Look first at a tyrosine on a loop of our target, a PDZ domain-containing protein from Blastopirellula marina. Two helices of an 87-residue minibinder gather around its ring. Nothing here is measured in a lab: the structures are computed, and every effect is judged from a model's assessment of the interface.

Here is the target: MTSWDLSRQVFGGMRLKDLEPQQRKDLGLSDDQLGLAVRHVGKYGDHAVAQKAGVQVGDVITSIAGIEDNVNESNLLARLANETKRGQEVEVTLLRNGKTQRTNFRLQ

And the starting binder: SGGEEEAAAEEDEEEYRENMRQDAKDMYPLMRKLFKKGDFEEVVKIYMDFQKDMPEELRVDVSEKELKEKIKTLNADEFFKWLLSLQ

This is the structural model for those sequences.
Amino acid sequence: MTSWDLSRQVFGGMRLKDLEPQQRKDLGLSDDQLGLAVRHVGKYGDHAVAQKAGVQVGDVITSIAGIEDNVNESNLLARLANETKRGQEVEVTLLRNGKTQRTNFRLQ
Amino acid sequence: SGGEEEAAAEEDEEEYRENMRQDAKDMYPLMRKLFKKGDFEEVVKIYMDFQKDMPEELRVDVSEKELKEKIKTLNADEFFKWLLSLQ
């Protein structure tokens, strides 16, 4: 299964990247807090779910599906693949321009 | 230019192009579904919006007028075969 397929399954079409320690500090993230930057959001079909929910490149994900602990992108993918189901509504909390935003979308 | 900065810029550009290729893999099935439903305005809009997101040197040289003319004369299989041939 490709990373693009997992992105559709558990990230609503987002691709994320780890933040460097200094980037986390600049954003005010604690050492144990989730903080993964959105590097891409799919635009079409089943990969467009997060985009339609208003997620943008540059957002920093701080919670997804109740997961808030500091894991890297690969471990987050693995946990969500094991812990979520197709059709499940997931809540996402993110930072954008220093402000917290909340949204949700349905996993495909 | 520094090797690290140039290498990082090349990786970002390649990642951007790969993301565009993956988006295209979703885009064409969606467009075909819409074409078969008769939603031709949306087919044209989706394709033209995708071209706007591409760097100018990578854009397919086709106008909205040409797309509309082909939709009038081609069925779905013919239209998408023609569309892919433009690349």
């Amino acid at each position: 299964m490709t990373s693009w397929d997992l992105s559709r399954q558990v990230f609503g079409g987002m691709r994320l990247k780890d933040l460097e320690p200094q980037q986390r500090k600049d954003l005010g993230l604690s050492d144990d807090q989730l903080g993964l930057a959105v590097r891409h959001v799919g635009k079409y079909g089943d990969h467009a779910v997060a985009q339609k929910a208003g997620v943008q490149v540059g957002d920093v994900i701080t919670s997804i599906a109740g997961i808030e602990d500091n894991v890297n992108e690969s471990n987050l993918l693995a946990r969500l693949a094991n812990e979520t189901k197709r059709g499940q509504e997931v809540e996402v909390t993110l930072l954008r321009n220093g402000k917290t935003q909340r949204t949700n979308f349905r996993l495909q | 230019s520094g090797g690290e900065e140039e290498a990082a810029a090349e990786e970002d550009e390649e990642e951007y192009r790969e993301n565009m290729r993956q988006d295209a893999k979703d885009m064409y099935p969606l467009m075909r579904k819409l074409f078969k439903k008769g939603d031709f305005e949306e087919v044209v809009k989706i394709y033209m919006d995708f071209q706007k997101d591409m760097p100018e040197e990578l854009r397919v040289d086709v106008s909205e007028k040409e797309l509309k003319e082909k939709i009038k004369t081609l069925n779905a299989d013919e239209f998408f075969k023609w569309l892919l041939s433009l690349q």

That tyrosine is the target's Tyr44, and the binder meets it with Asp23, Asp26, Met27 and Leu30 from helix 1 and Ile46 and Phe50 from helix 2. Helix 1 also reaches the target's Trp4 and a strand surface bearing Arg15, Arg39 and His40. Each variant alters the binder and is compared with the best design so far.

## Positions 23 and 26

We begin with Asp23 to Ala and Asp26 to Glu. Both aspartates lie against the target's Tyr44; Asp23 also hydrogen-bonds to the Lys43 backbone, and Asp26 to His47. Predicted affinity is far lower. The model cannot place this variant reliably, and we cannot divide the blame between the substitutions.

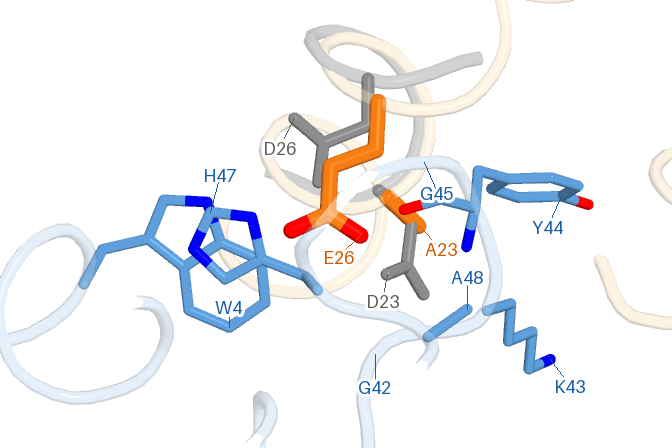
Asp23 to Ala and Asp26 to Glu, overlaid on the earlier pose near Lys43, Tyr44 and His47, with old side chains gray, new ones orange and target residues blue. Here and below, any dashes link polar atoms that lie close in one sampled model; only those that persist from model to model count as bonds in the text.

## Position 23

Now take Asp23 to Ser alone, again at the target's Lys43 and Tyr44. The result is a large predicted loss, with no dependable pose. Serine can hydrogen-bond, but probably lacks the reach and charge this spot needs.

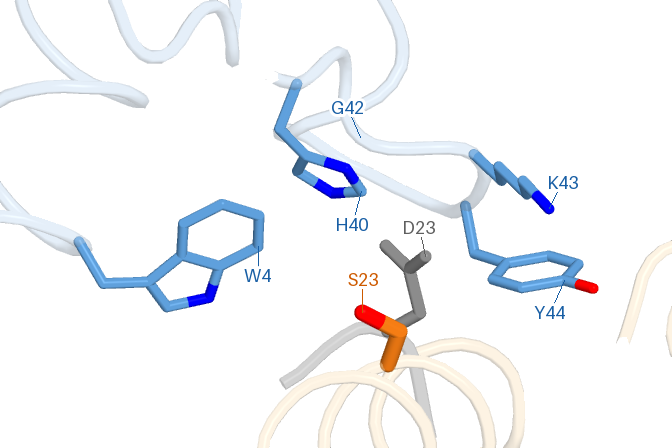
Asp23 to Ser, overlaid on the earlier pose near Lys43 and Tyr44.

## Position 19

Asn19 rests against the target's His40, and we try Asn19 to Asp. This is expected to enhance affinity, so we keep it. Asp19 retains His40 and forms a salt bridge with Arg15, while the binder's Glu15 switches from Arg39 to Arg15 and Lys17. The added charge plausibly suits this basic patch, at least in this background.

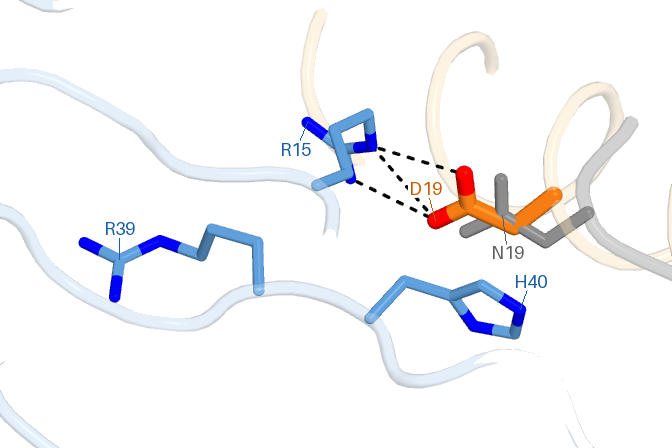
Asn19 to Asp, with Arg15, Arg39 and His40.

## Position 41

Glu41 to Asp shortens a helix 2 residue with no lasting target contact. The variant is inferior by the score. Asp41 makes none either, though the binder's Glu15 trades Arg15 for Arg39, which Asp19 also engages. The contacts offer no clear cause.

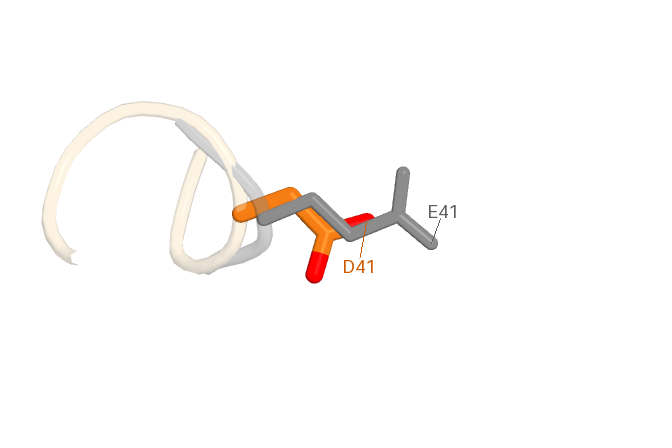
Glu41 to Asp, with no target residue close enough to draw.

## Position 15

Glu15 to Trp replaces an acid paired with the target's Arg15 and Lys17. By the model, this variant is less likely to bind. The tryptophan leans on Arg39, the pose shifts, and the binder's Leu30 leaves Tyr44. Ring packing apparently cannot replace the salt bridges.

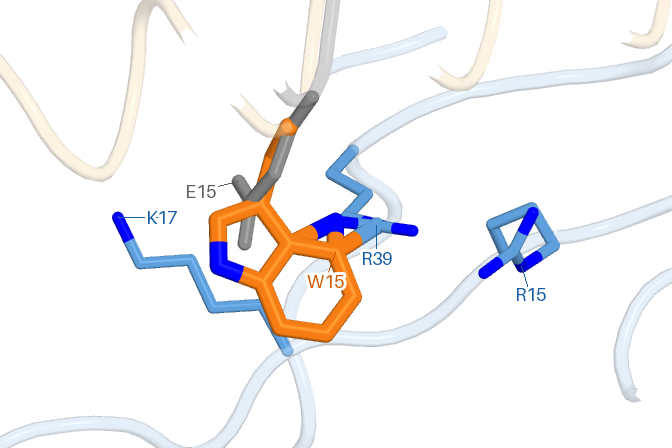
Glu15 to Trp, with Arg15, Lys17 and Arg39.

## Position 76

Ala76 to Glu adds charge on helix 4, where the alanine has no steady target partner. Predicted affinity is lower. Glu76 finds no partner either. The binder's Glu15 moves from Arg15 and Lys17 to Arg39, joined by Asp19, but the link to this substitution is unclear.

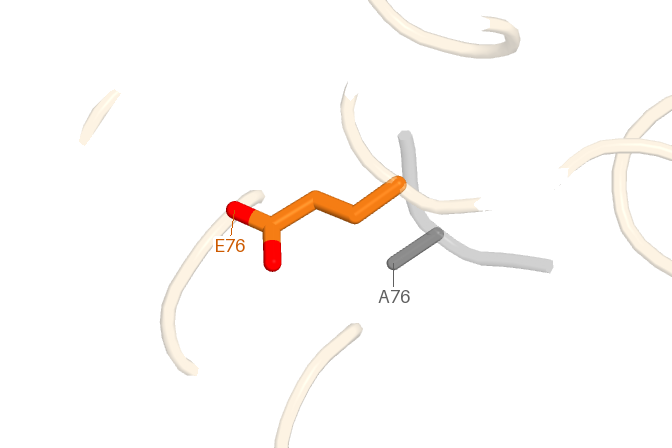
Ala76 to Glu, with no target residue in drawing range.

## Position 19 again

Asp19 to Ile alters the residue touching the target's Arg15 and His40. It is expected to reduce affinity sharply, and no reliable pose emerges. A branched hydrocarbon offers arginine neither charge nor a hydrogen bond, which probably explains the loss.

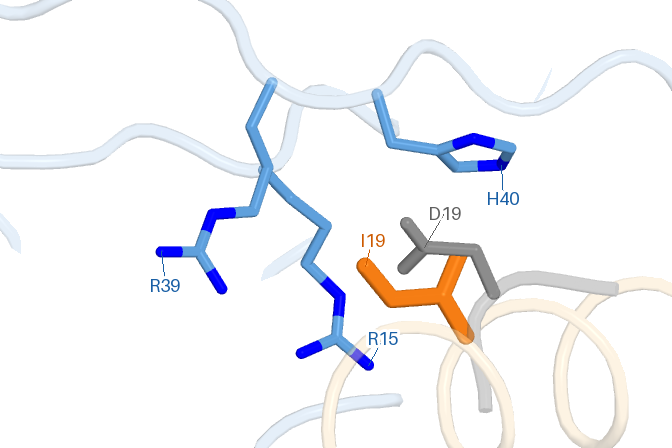
Asp19 to Ile, with Arg15, Arg39 and His40.

## Position 22

Gln22 lies against the target's Trp4. With Gln22 to Ile, the variant is far inferior by the score, and its placement is uncertain. A hydrophobic side chain might seem a natural partner for tryptophan, but glutamine's flexible reach and polar tip appear to matter more.

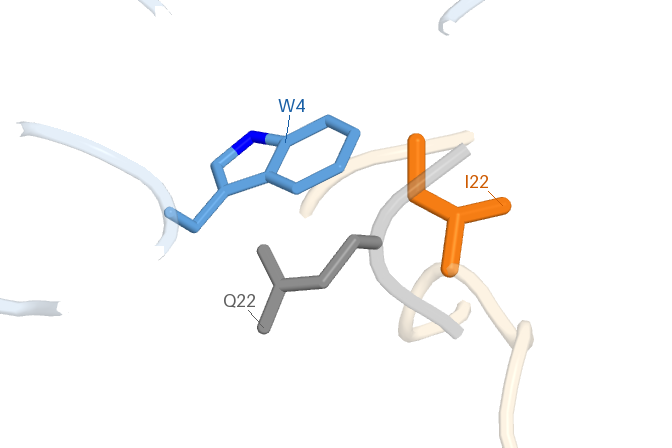
Gln22 to Ile, overlaid on the earlier pose beside Trp4.

## Position 50

Phe50 to Leu changes a helix 2 contact with the target's Tyr44. Binding becomes much less likely, by the model, which settles on no trustworthy pose. Leucine is hydrophobic too, so the size and flat face of the ring probably count.

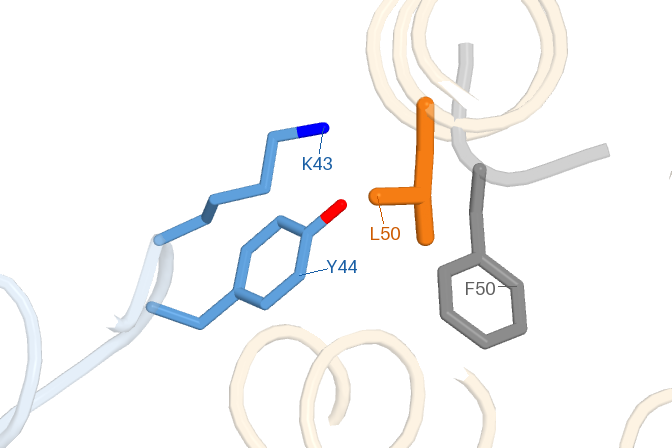
Phe50 to Leu, overlaid on the earlier pose near Lys43 and Tyr44.

## Positions 19 and 21

Next come Asp19 to Asn and Arg21 to Ala. Asp19 touches the target's Arg15 and His40; Arg21 has no steady partner there. Together they give a predicted loss. Asn19 keeps only His40, and the binder's Glu15 returns to Arg39, although Gln22 gains hydrogen bonds to Trp4 and Arg15. Either substitution could be responsible.

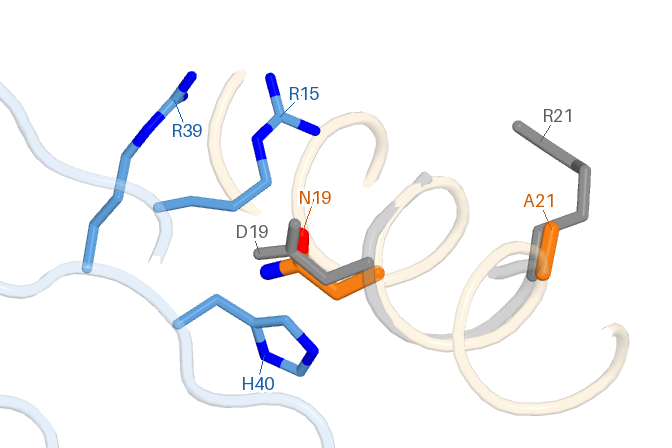
Asp19 to Asn and Arg21 to Ala, with Arg15, Arg39 and His40.

## Position 53

Asp53 to Ser changes a helix 2 residue that forms a salt bridge with the target's Lys43. Predicted affinity is about the same, and we stay with aspartate. Serine only grazes Lys43, but the binder's Asp23 picks up the salt bridge, perhaps compensating.

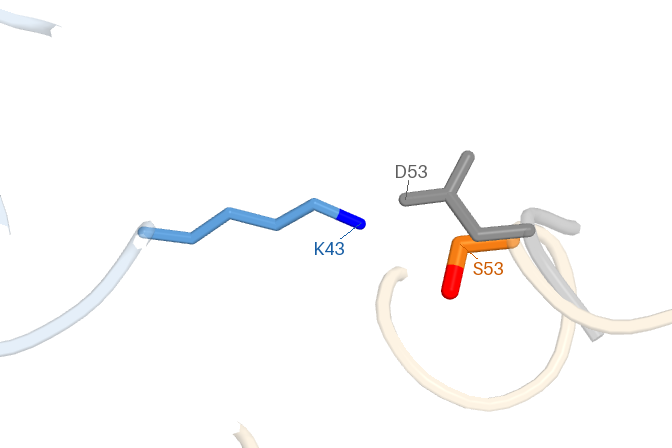
Asp53 to Ser, beside Lys43.

## Back to position 15

Glu15 to Tyr puts another ring in place of the acid facing the target's Arg15 and Lys17. This is expected to reduce affinity. Tyr15 settles against Arg39, which also pairs with the binder's Asp19. As with tryptophan, the missing charge is a likely cause.

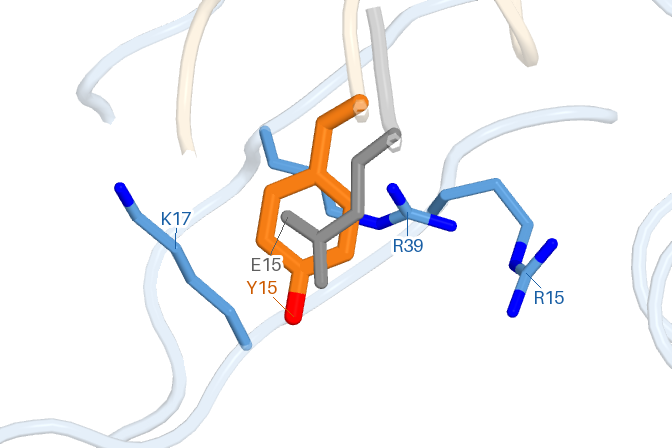
Glu15 to Tyr, with Arg15, Lys17 and Arg39.

## Positions 15 and 23

Consider Glu15 to Lys with Asp23 to Tyr. Glu15 pairs with the target's Arg15 and Lys17, while Asp23 now hydrogen-bonds to His40 and lies against Tyr44. The predicted loss is large, and the pose is unresolved. Lysine may repel the basic patch and tyrosine may crowd the loop, but we cannot separate them.

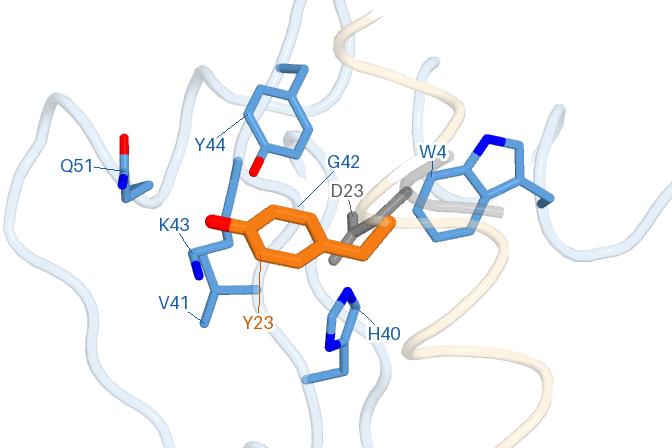
Asp23 to Tyr, overlaid on the earlier pose near His40, Lys43 and Tyr44.

## An aspartate at position 15

Glu15 to Asp keeps the charge facing the target's Arg15 and Lys17 but removes one methylene. The variant is far inferior by the score. Asp15 pairs with Arg39 instead. Reach seems to matter alongside charge, though the contacts do not explain why this fares worse than the rings.

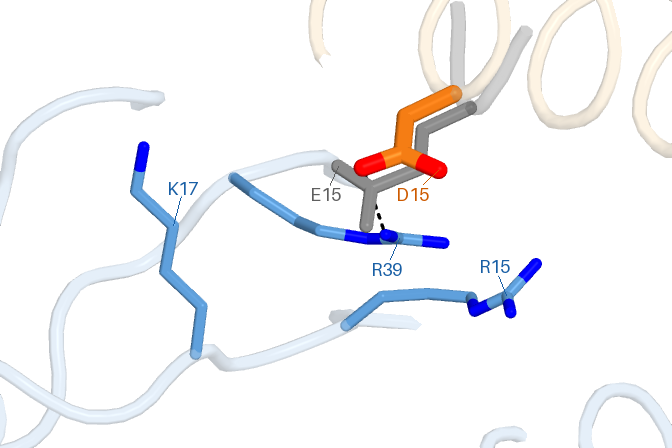
Glu15 to Asp, with Arg15, Lys17 and Arg39.

## Positions 9 and 29

Ala9 to Lys and Pro29 to Glu change two helix 1 residues without steady target contacts. Predicted affinity is higher, and both are carried forward. Neither new residue engages the target consistently. Removing a proline may steady the helix, but neither substitution is tested alone.

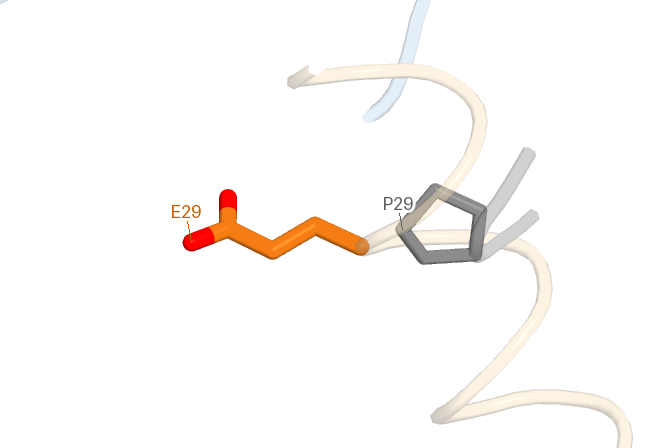
Pro29 to Glu, with no target residue near enough to show.

## Position 19 in a new background

Now we try Asp19 to Asn alone. Here the aspartate forms salt bridges with the target's Arg8 and Arg15 and touches His40. We see a predicted gain, making this the best design so far. Asn19 keeps His40 and hydrogen-bonds to Arg15; the binder's Gln22 also bonds to Arg15, as Glu15 releases Arg15 and Lys17. We have reversed an earlier improvement, so the choice between acid and amide seems to depend on the surrounding sequence.

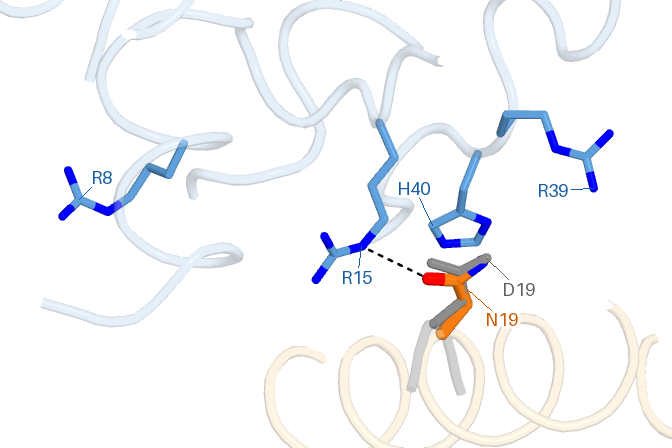
Asp19 to Asn, with Arg8, Arg15, Arg39 and His40.

## Positions 44 and 69

Val44 to Ala and Glu69 to Ala trim residues on binder helices 2 and 3, neither in steady contact with the target. The score is essentially unchanged, and we keep neither. The alanines also stay off the interface, which may explain the tolerance.

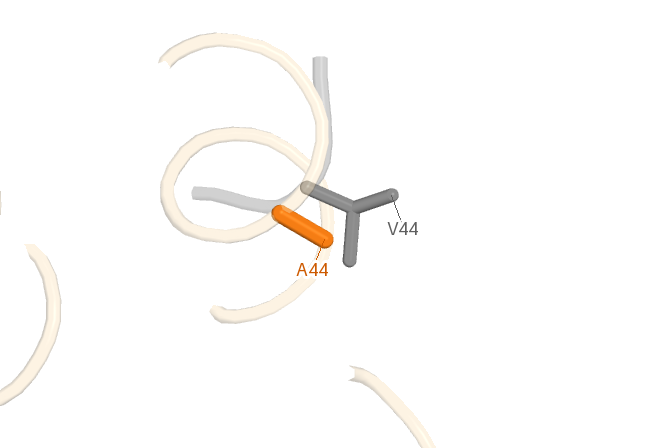
Binder Val44 to Ala, with no target residue close enough to draw.

## A glycine at position 19

Asn19 to Gly removes the side chain touching the target's Arg15 and His40. Predicted affinity falls steeply. The glycine backbone hydrogen-bonds to His40, but despite some new contacts elsewhere, the binder's Gln22 loses Arg15, Asp12 loses Arg39 and Asp53 loses Lys43. A polar side chain probably anchors this network, and glycine may also loosen the helix.

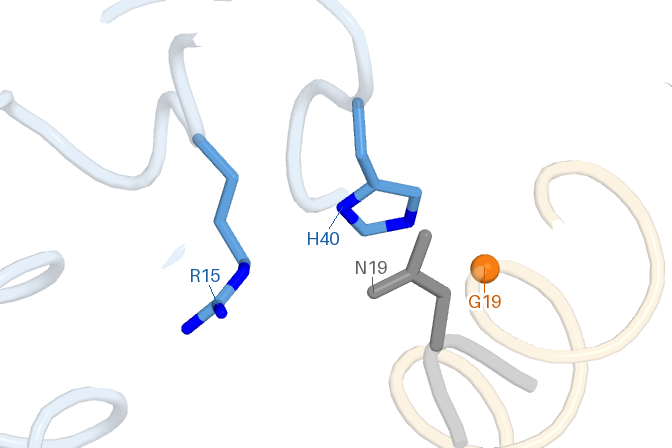
Asn19 to Gly, with Arg15 and His40.

## What the target wants

The best design overall differs from the start only by Ala9 to Lys and Pro29 to Glu. It is far superior by the score, with a confidently predicted interface.

Its sequence is: SGGEEEAAKEEDEEEYRENMRQDAKDMYELMRKLFKKGDFEEVVKIYMDFQKDMPEELRVDVSEKELKEKIKTLNADEFFKWLLSLQ

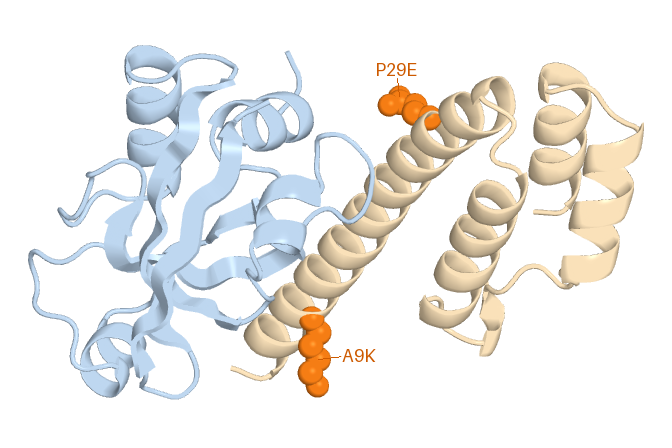
The final complex, with the target pale blue, the binder pale orange and side chains that differ from the start as orange spheres.

The predictions favor surrounding the target's Tyr44 with the binder's Met27, Leu30, Ile46 and Phe50, of which only Phe50 is tested, with its ring preferred over leucine. Beside them, Asp23 hydrogen-bonds to the target's His40, and Asp26 to Trp4 and His47.

Along the basic surface, they favor glutamate at binder position 15, finally paired with Arg39 alongside Asp12. Position 19 suits a small polar side chain facing Arg15 and His40, asparagine in the final background, and position 22 suits glutamine against Trp4. The salt bridge from Asp53 to the target's Lys43 appears dispensable.

By these predictions, avoid rings or a shorter acid at 15, isoleucine or glycine at 19, isoleucine at 22 and serine at 23. And watch the positions outside the interface, where substitutions move predicted affinity in both directions.